# Substitutions in an antibody Fv against a bacterial 1,4-alpha-glucan branching enzyme

Target sequence: MSESAKTTTDHDTIRKWAEARKGKPASVKGTGKGEEAGLLRINFPGYAEDNLEDISWEEFFEKFEEKKLAFLYQDEKDSHFSKLVNRDK

Starting Fv: VH: QVQLVQSGAEVKKPGASVKVSCKAFGYTSTSYTLHWVRQAPGQGLEWVGWIRFGVGDTRYAQKFQGRVTMTRDTSISTAYMELSRLRSDDTAVYYCARLSIALDDALDSWGQGTMVTVSS VL: DIQMTQSPSSVSASVGDRVTIACQASQYIYKFLNWYQQRPGKAPQLLIYAASSLHSGVPSRFSGSGSGTDFTLTINSLQPEDFATYYCQQYVTEYWTFGGGTKLEIK

Predicted structure:
């Protein structure tokens, strides 16, 4: 069965997917604890929520690995759909 | 804190169209997403779709594709949902609700609802 | 579409009881599930987000649990103001769906 969504932990795949869509790594303000970055997102130009803060790919992937996340995304030209999920599935 | 105020109740005949408005108060940014959810009398909640207020792009539930149009006017902080070719089973309360990404994509503020009645 | 099945469709319970409401997804949805409370004649209100996180102002007697396909909402020590209908809703995709609802009546 064809599936519209894929999961990956590969940093280059994630970066290329986001940058092809002019997306930037970000976190959601107010969702962090102490020194920890908050919820991770990809921030797209013109689609940004007012609570996003752009961060570096280095910071993004540090948090991504620390929390053992995976990237759930649609690998379709016009899709900006993505979510961060736990790797244990 | 955002308050969402919707237009008043509508009575329509089958085949007509209805346009419900949702005005946001207390919000200084246009970078947010509004969802539309309806509820037929005595029934559960049904997702209609969303509009990103700043960009104006939309997503509609498949059931409504081709009959619903969501728009907005940023100058008056108002979103609209228009439903065409109305039929009796479109009778419902229509809600707008704000998406909060800080709450991991949850609807944390709801309008009061707009009753749309479709009868001959 | 991802179907969300709630059970029971209605329940009657006494003040002080523990009530558990189930929600099952037709596909794996990770933790991407919200719970809403709707009191009679009112708009829905967010209760729990991300399966288990209590929204601000929600009493601690409410809790959510589960991941994947099976989720529960639990109300400990039921109060008269908890008379409402409860809806689960998945957001794992761009196309959202709600459960059919569970009506909670206080004896």
């Amino acid at each position: 069965m064809s599936e519209s969504a894929k999961t990956t932990t590969d940093h280059d795949t994630i970066r290329k997917w986001a940058e092809a869509r002019k997306g930037k790594p970000a976190s959601v303000k107010g969702t962090g604890k102490g020194e920890e970055a908050g919820l991770l997102r990809i921030n797209f130009p013109g689609y940004a929520e007012d609570n996003l803060e752009d961060i570096s790919w280095e910071e993004f992937f540090e948090k991504f690995e620390e929390k053992k996340l995976a990237f759930l995304y649609q690998d379709e030209k016009d899709s900006h759909f993505s979510k961060l999920v736990n790797r244990d599935k | 804190q955002v308050q969402l105020v919707q237009s008043g109740a509508e009575v329509k005949k089958p085949g007509a169209s209805v346009k419900v408005s949702c005005k946001a108060f207390g919000y200084t940014s246009t970078s947010y997403t509004l969802h539309w959810v309806r509820q037929a009398p005595g029934q559960g909640l049904e997702w209609v779709g969303w509009i990103r207020f700043g960009v104006g792009d939309t997503r509609y539930a498949q059931k409504f594709q081709g009959r619903v149009t969501m728009t907005r006017d940023t100058s008056i902080s108002t979103a609209y949902m228009e439903l065409s070719r109305l039929r009796s089973d479109d009778t419902a309360v229509y809600y707008c609700a704000r998406l909060s990404i800080a709450l991991d994509d949850a609807l944390d503020s709801w309008g009061q609802g707009t009753m749309v009645t479709v009868s001959s | 579409d991802i179907q969300m099945t709630q059970s029971p469709s209605s329940v009657s319970a006494s003040v002080g009881d523990r009530v558990t409401i189930a929600c099952q997804a037709s596909q794996y949805i990770y933790k991407f599930l919200n719970w809403y409370q709707q009191r009679p004649g009112k708009a829905p209100q967010l209760l729990i987000y991300a399966a288990s996180s209590l929204h601000s102002g929600v009493p601690s007697r409410f809790s959510g649990s589960g991941s994947g396909t099976d989720f529960t909402l639990t109300i400990n020590s039921l109060q008269p103001e908890d008379f409402a209908t409860y809806y689960c809703q998945q957001y794992v995709t761009e196309y959202w769906t709600f459960g059919g609802g569970t009506k909670l009546e206080i004896k």

The target is a bacterial 1,4-alpha-glucan branching enzyme, possibly a single domain of it. The binder's heavy chain (HC) meets the target's G46–N51 loop and reaches its basic strand residues R41 and K83. The light chain (LC) lies over target F81, K83 and V85.

Binder residues always carry HC or LC, and unprefixed residues belong to the target. Numbering is sequential along each chain, not by an antibody scheme. Every structure and binding verdict here comes from computation, with no experimental measurement behind it. The starting Fv is the first lead.

## Step 1: LC F32→Y

LC F32, in CDR-L1, rests against K83 and V85. Adding a hydroxyl is predicted to destabilize the complex. Tyrosine keeps both contacts and hydrogen-bonds to the L84 backbone, but that bond may not repay the cost of accommodating a larger, more polar group.

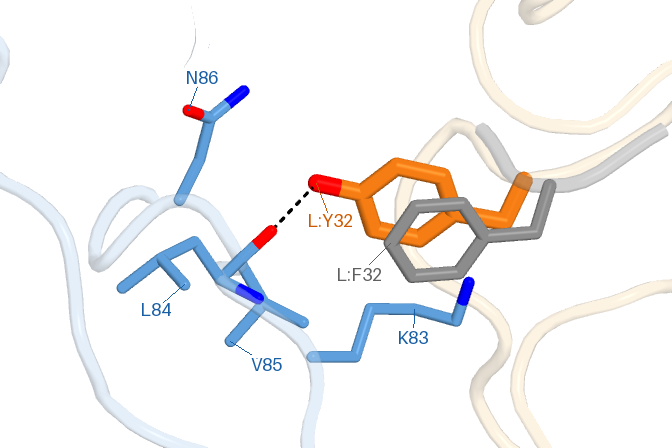
LC F32→Y beside K83, L84, V85 and N86, with the old side chain gray, the new one orange and target residues blue. Dashes in these pictures mark polar contacts in a single prediction; some don't hold up in repeat predictions, and the text doesn't count them.

## Step 2: LC V92→D

LC V92 in CDR-L3 only grazes L72, F81 and K83. Aspartate brings a large predicted loss, and the binder cannot be placed reliably. A charge may be poorly tolerated beside the nonpolar L72 and F81.

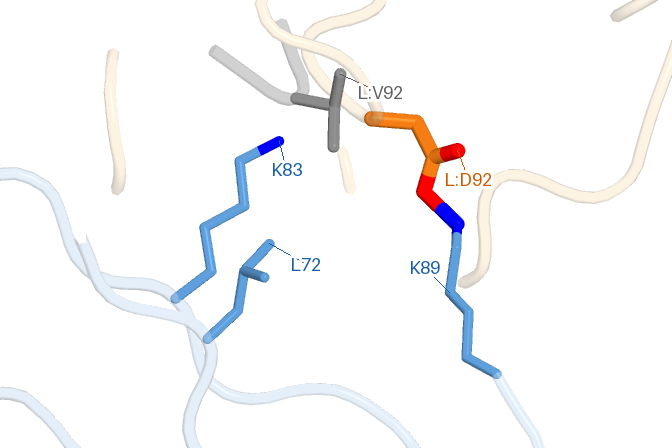
LC V92→D with L72, K83 and K89.

## Step 3: HC R52→F, LC Y30→N, LC F32→T

HC R52 lies against Y47, LC Y30 against V85, and LC F32 against K83 and V85. The variant scores far below the current lead. No dependable binding geometry emerges; removing two rings around V85 could contribute, but the substitutions are not separated.

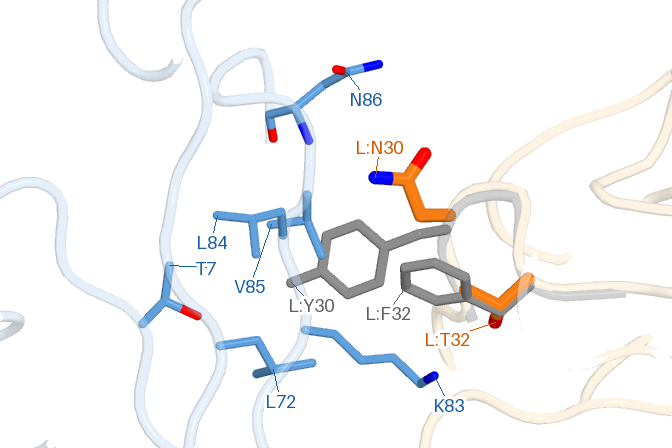
LC Y30→N and LC F32→T, overlaid on the lead's pose near K83 and V85.

## Step 4: HC S31→K, HC D57→N, HC I101→T

HC S31 hydrogen-bonds to the A48 backbone and touches A48, E49 and D50. HC I101 contacts V28, N51 and L52, while HC D57 has no stable partner. Predicted affinity is lower.

HC K31 now touches G46 and A48, HC N57 stays free, and HC T101 makes backbone hydrogen bonds to R41 and E49. HC A102 gains contact with N51, but HC D105 loses its salt bridge to R41. That lost bridge and the missing nonpolar isoleucine contacts may outweigh the new bonds.

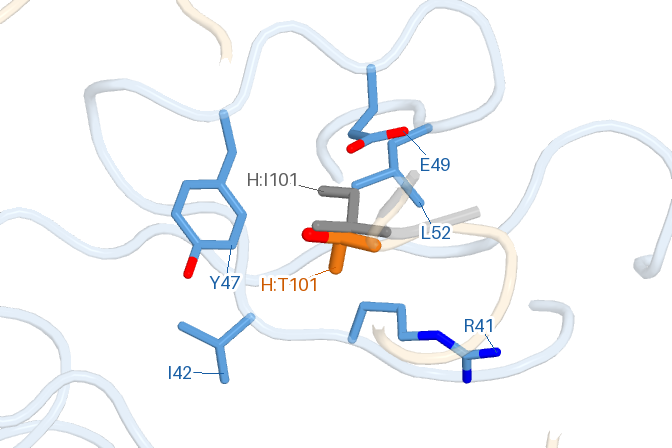
HC I101→T near R41, E49 and L52, with the old binder overlaid on the new pose.

## Step 5: HC D104→E

HC D104 in CDR-H3 forms a salt bridge with R41. The longer acid scores about level with the current lead and is not kept. It leans on L39 instead, and HC V55 loses contact with G46, so gains and losses may cancel.

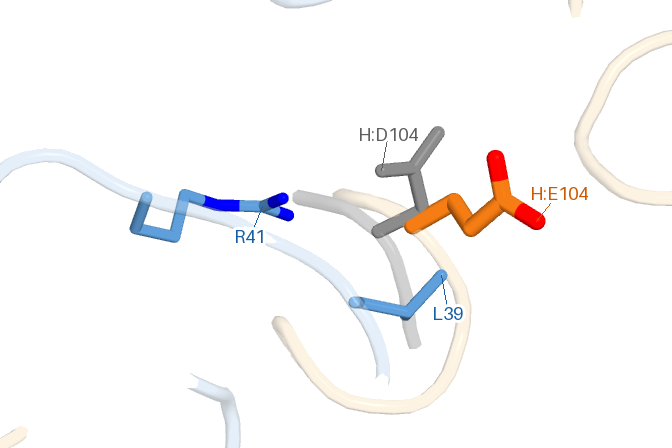
HC D104→E with L39 and R41.

## Step 6: HC D57→S, HC A102→N, LC Y30→E

HC D57 makes no lasting contact, HC A102 brushes V28, T31 and L39, and LC Y30 covers V85. Together the substitutions are predicted to destabilize the complex severely. The pose is too uncertain to interpret, though placing polar groups beside nonpolar target residues is a plausible cost.

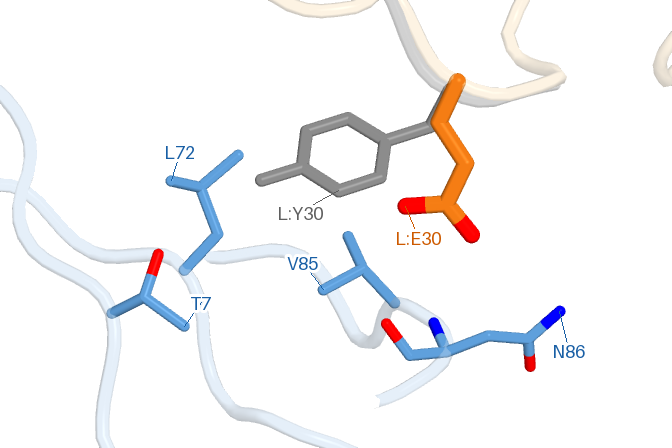
LC Y30→E, overlaid on the lead's pose near T7, L72, V85 and N86.

## Step 7: HC V55→I, HC D104→N, LC Y91→D

HC V55 touches G46 and Y47, HC D104 pairs with R41, and the LC Y91 backbone hydrogen-bonds to K83. Predicted affinity is essentially unchanged, so the current lead stays.

LC D91 keeps the backbone bond and adds a salt bridge to K83, while HC N104 holds R41 through a hydrogen bond. HC I55 only skims P45 and G46, HC S31 loses E49, and HC I101 loses N51. The new bridge may offset these losses.

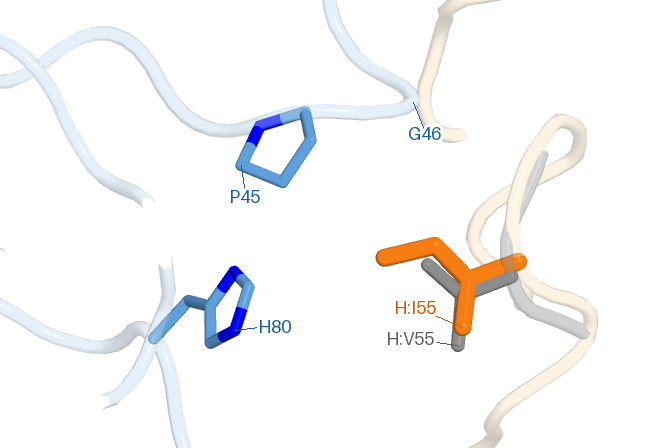
HC V55→I near P45, G46 and H80, with the old binder overlaid on the new pose.

## Step 8: HC Y32→F

HC Y32 in CDR-H1 makes only marginal contact with E49. Removing its hydroxyl is predicted to be neutral, and the substitution is not kept. Phenylalanine is just as peripheral, suggesting that the hydroxyl contributes little.

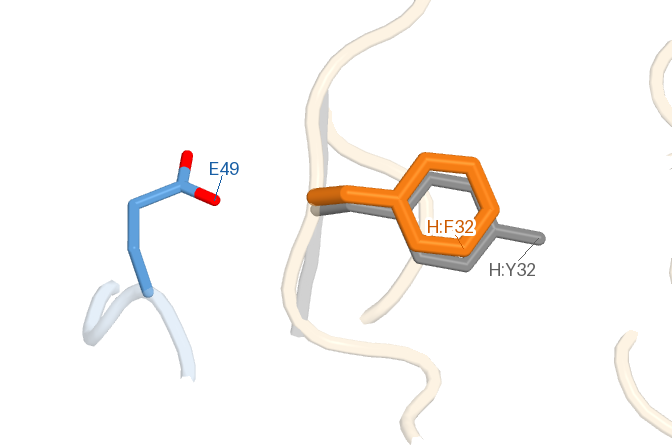
HC Y32→F beside E49.

## Step 9: HC R52→W

HC R52 in CDR-H2 lies along Y47. Tryptophan scores on a par with the current lead, which stands. The indole keeps the Y47 contact, and HC D57 gains a hydrogen bond to Y47, perhaps making up for whatever the arginine supplies.

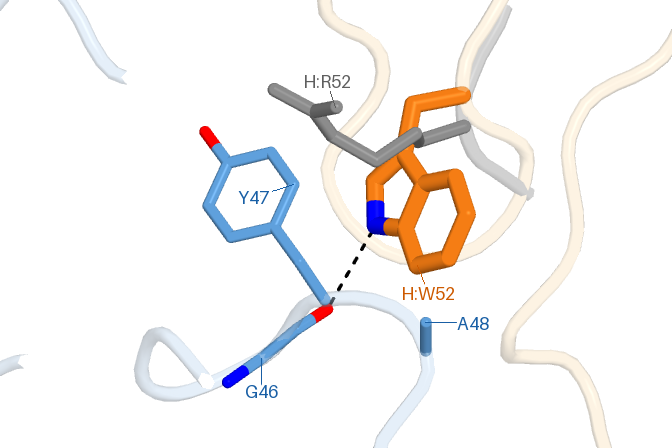
HC R52→W with G46, Y47 and A48.

## Step 10: HC D104→N, HC D105→N, LC F32→M

Both aspartates form salt bridges with R41, HC D105 also pairs with K83, and LC F32 sits on K83 and V85. The predicted loss is large, with no trustworthy pose. HC D104→N is tolerated within step 7, so suspicion falls on neutralizing HC D105 or both acids, though the methionine may share the blame.

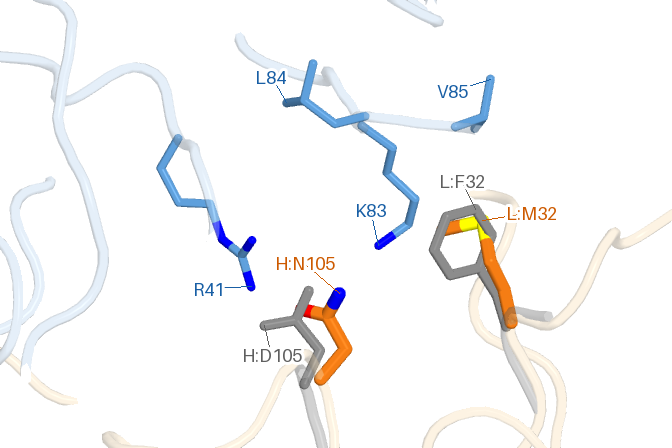
LC F32→M and HC D105→N, overlaid on the lead's pose near R41, K83 and V85.

## Step 11: HC S31→N, LC F32→Y, LC E94→Y

HC S31 engages A48 through D50, LC F32 meets K83 and V85, and LC E94 rests on F81. This combination scores below the current lead, and its placement is unresolved. LC F32→Y is unfavorable alone and may account for the drop, leaving the other two effects unknown.

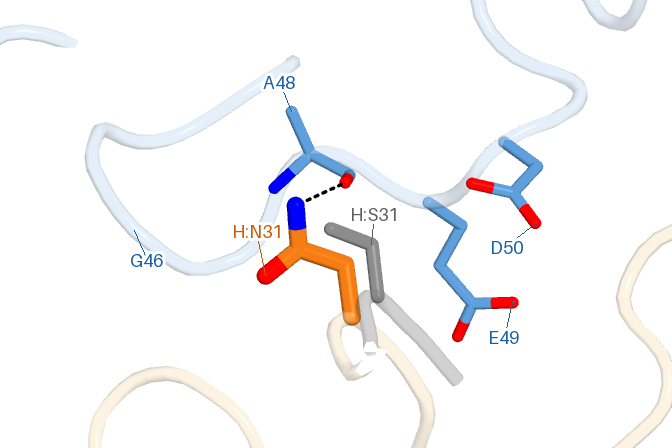
HC S31→N with G46, A48, E49 and D50.

## Step 12: LC F32→W

The LC F32 ring against K83 and V85 becomes an indole. Predicted affinity falls. The modelled arrangement is too uncertain to assign contacts, but alongside tyrosine this suggests limited room at the position.

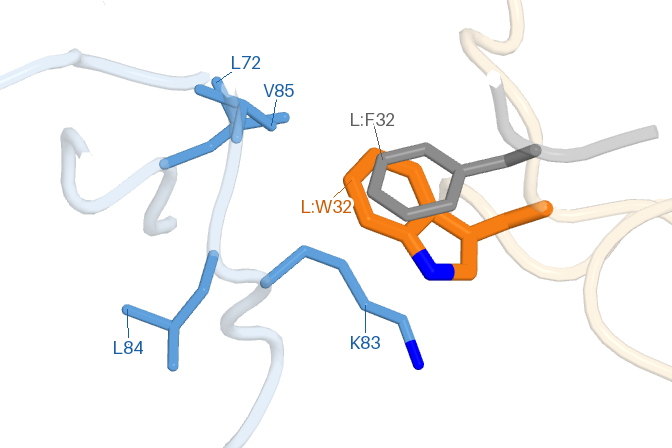
LC F32→W with L72, K83, L84 and V85.

## Step 13: HC R52→F

HC R52, the neighbor of Y47, now changes to phenylalanine alone. The result is a predicted loss.

The ring touches Y47 and H80, and the binder shifts. HC S31 trades E49 for G46, HC I101 trades N51 for R41, HC V55 leaves G46, and HC S100 hydrogen-bonds to E49. Since tryptophan is tolerated, shorter reach seems a likelier cause than lost charge.

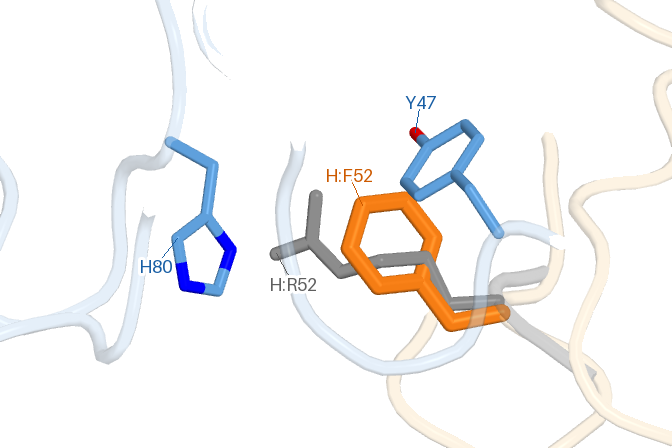
HC R52→F near Y47 and H80, with the old binder overlaid on the new pose.

## Step 14: LC F32→L

LC F32, in contact with K83 and V85, becomes aliphatic. Leucine is predicted to stabilize the complex, and this variant becomes the current lead.

It touches the same two residues, so the contacts alone do not explain the gain. A compact nonpolar side chain may fit better against V85 and the hydrocarbon stem of K83.

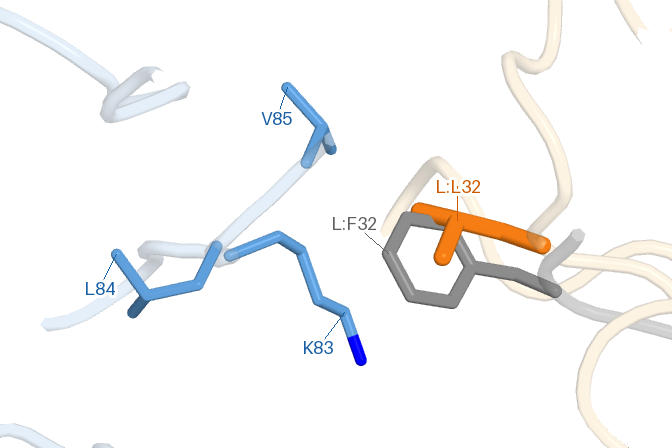
LC F32→L with K83, L84 and V85.

## Step 15: LC L32→D

LC L32, lying on K83 and V85, becomes an acid of similar shape. Predicted affinity is far lower.

Aspartate forms a salt bridge with K83, while HC D105 loses its own bridge to that lysine and HC S31 loses E49. A new salt bridge from HC R52 to E49 and a backbone bond from LC Y91 to K83 do not compensate. The acid probably competes with HC D105 while giving up nonpolar contact.

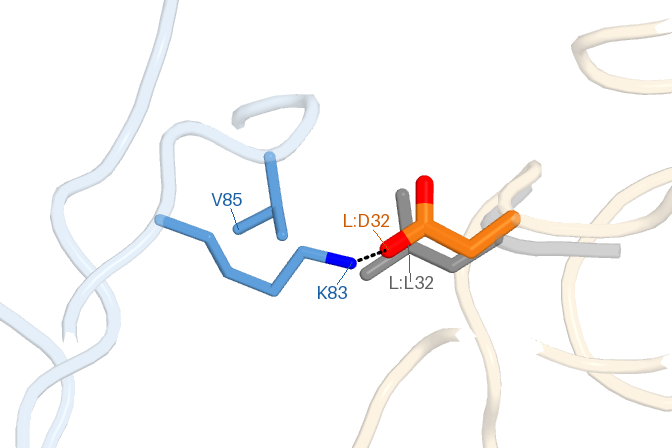
LC L32→D with K83 and V85.

## Step 16: HC D104→E, LC K31→T, LC Y91→N

In the current lead, HC D104 holds R41 by a salt bridge and a backbone hydrogen bond. LC K31 just reaches N86, and LC Y91 only grazes K83. The trio gives a predicted gain and is carried forward.

HC E104 rests on L39, LC T31 remains marginal at N86, and the LC N91 backbone hydrogen-bonds to K83. HC D104→E alone is neutral in step 5, on an earlier lead, so the benefit may come from the LC substitutions or from the combination.

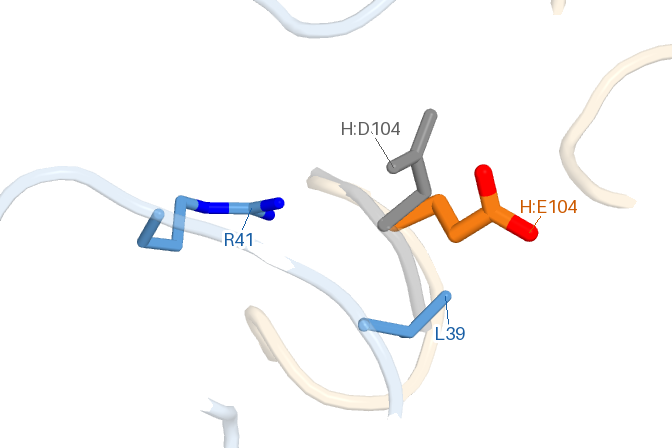
HC D104→E beside L39 and R41.

## Step 17: HC R52→G, LC Y28→L, LC Y30→P

HC R52 contacts Y47, LC Y28 hydrogen-bonds to D88, and LC Y30 covers V85. The variant scores far below the current lead.

HC G52 hardly reaches Y47 and LC L28 has no steady partner, although LC P30 still meets V85. The binder moves: HC T28 replaces HC S29 in bonding to D50, and HC S31 leaves E49 for G46 and Y47. Losing support on both chains may explain the drop.

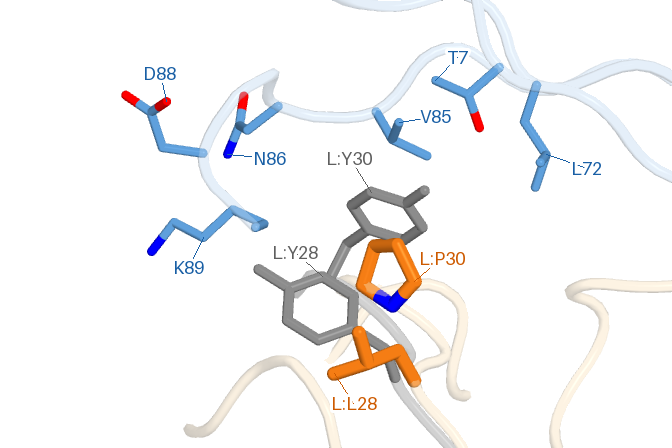
LC Y30→P and LC Y28→L near V85, N86, D88 and K89.

## The resulting design

The best design comes from step 16 and carries HC D104→E, LC K31→T, LC F32→L and LC Y91→N. It scores far above the starting Fv, with moderate confidence in its predicted interface.

Final Fv: VH: QVQLVQSGAEVKKPGASVKVSCKAFGYTSTSYTLHWVRQAPGQGLEWVGWIRFGVGDTRYAQKFQGRVTMTRDTSISTAYMELSRLRSDDTAVYYCARLSIALEDALDSWGQGTMVTVSS VL: DIQMTQSPSSVSASVGDRVTIACQASQYIYTLLNWYQQRPGKAPQLLIYAASSLHSGVPSRFSGSGSGTDFTLTINSLQPEDFATYYCQQNVTEYWTFGGGTKLEIK

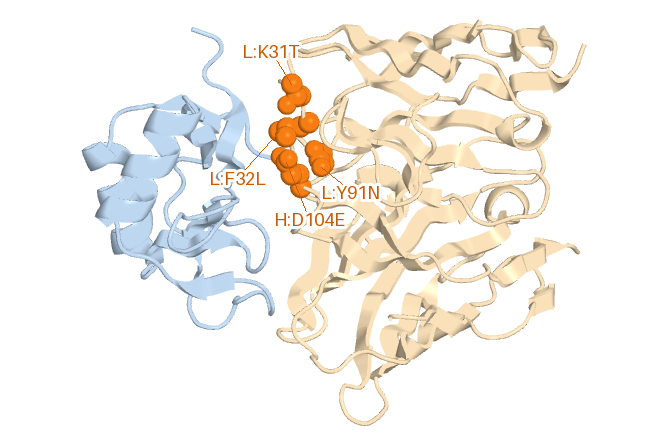
The final complex, with the target pale blue, the binder pale orange and side chains that differ from the start as orange spheres.

## What the target wants from a binder

At the basic pair R41 and K83, the predictions favor an acid at HC D105 that bridges both. Variants that lose either bridge score lower, although HC D105 is never substituted alone. HC position 104 is more permissive, accepting glutamate or, in combination, asparagine. LC N91 adds a backbone bond to K83.

Beside K83 and V85, the clearest preference is for a compact nonpolar leucine at LC position 32, over aromatic rings or aspartate. Acid is also disfavored at LC V92, near L72 and F81, yet tolerated in combination at LC position 91, so the placement of a charge near K83 appears to matter.

Along the target loop, the predictions favor a long side chain, arginine or tryptophan, at HC position 52 against Y47. The best design also keeps the small polar HC S29, HC S31 and HC T33 at E49 and D50, the nonpolar HC I101 on V28 and L52, LC Y30 on V85 and LC Y28 at D88, though none is tested singly. Avoid trading nonpolar contact or an existing salt bridge for a new polar bond, since several variants gain such bonds and still lose predicted affinity.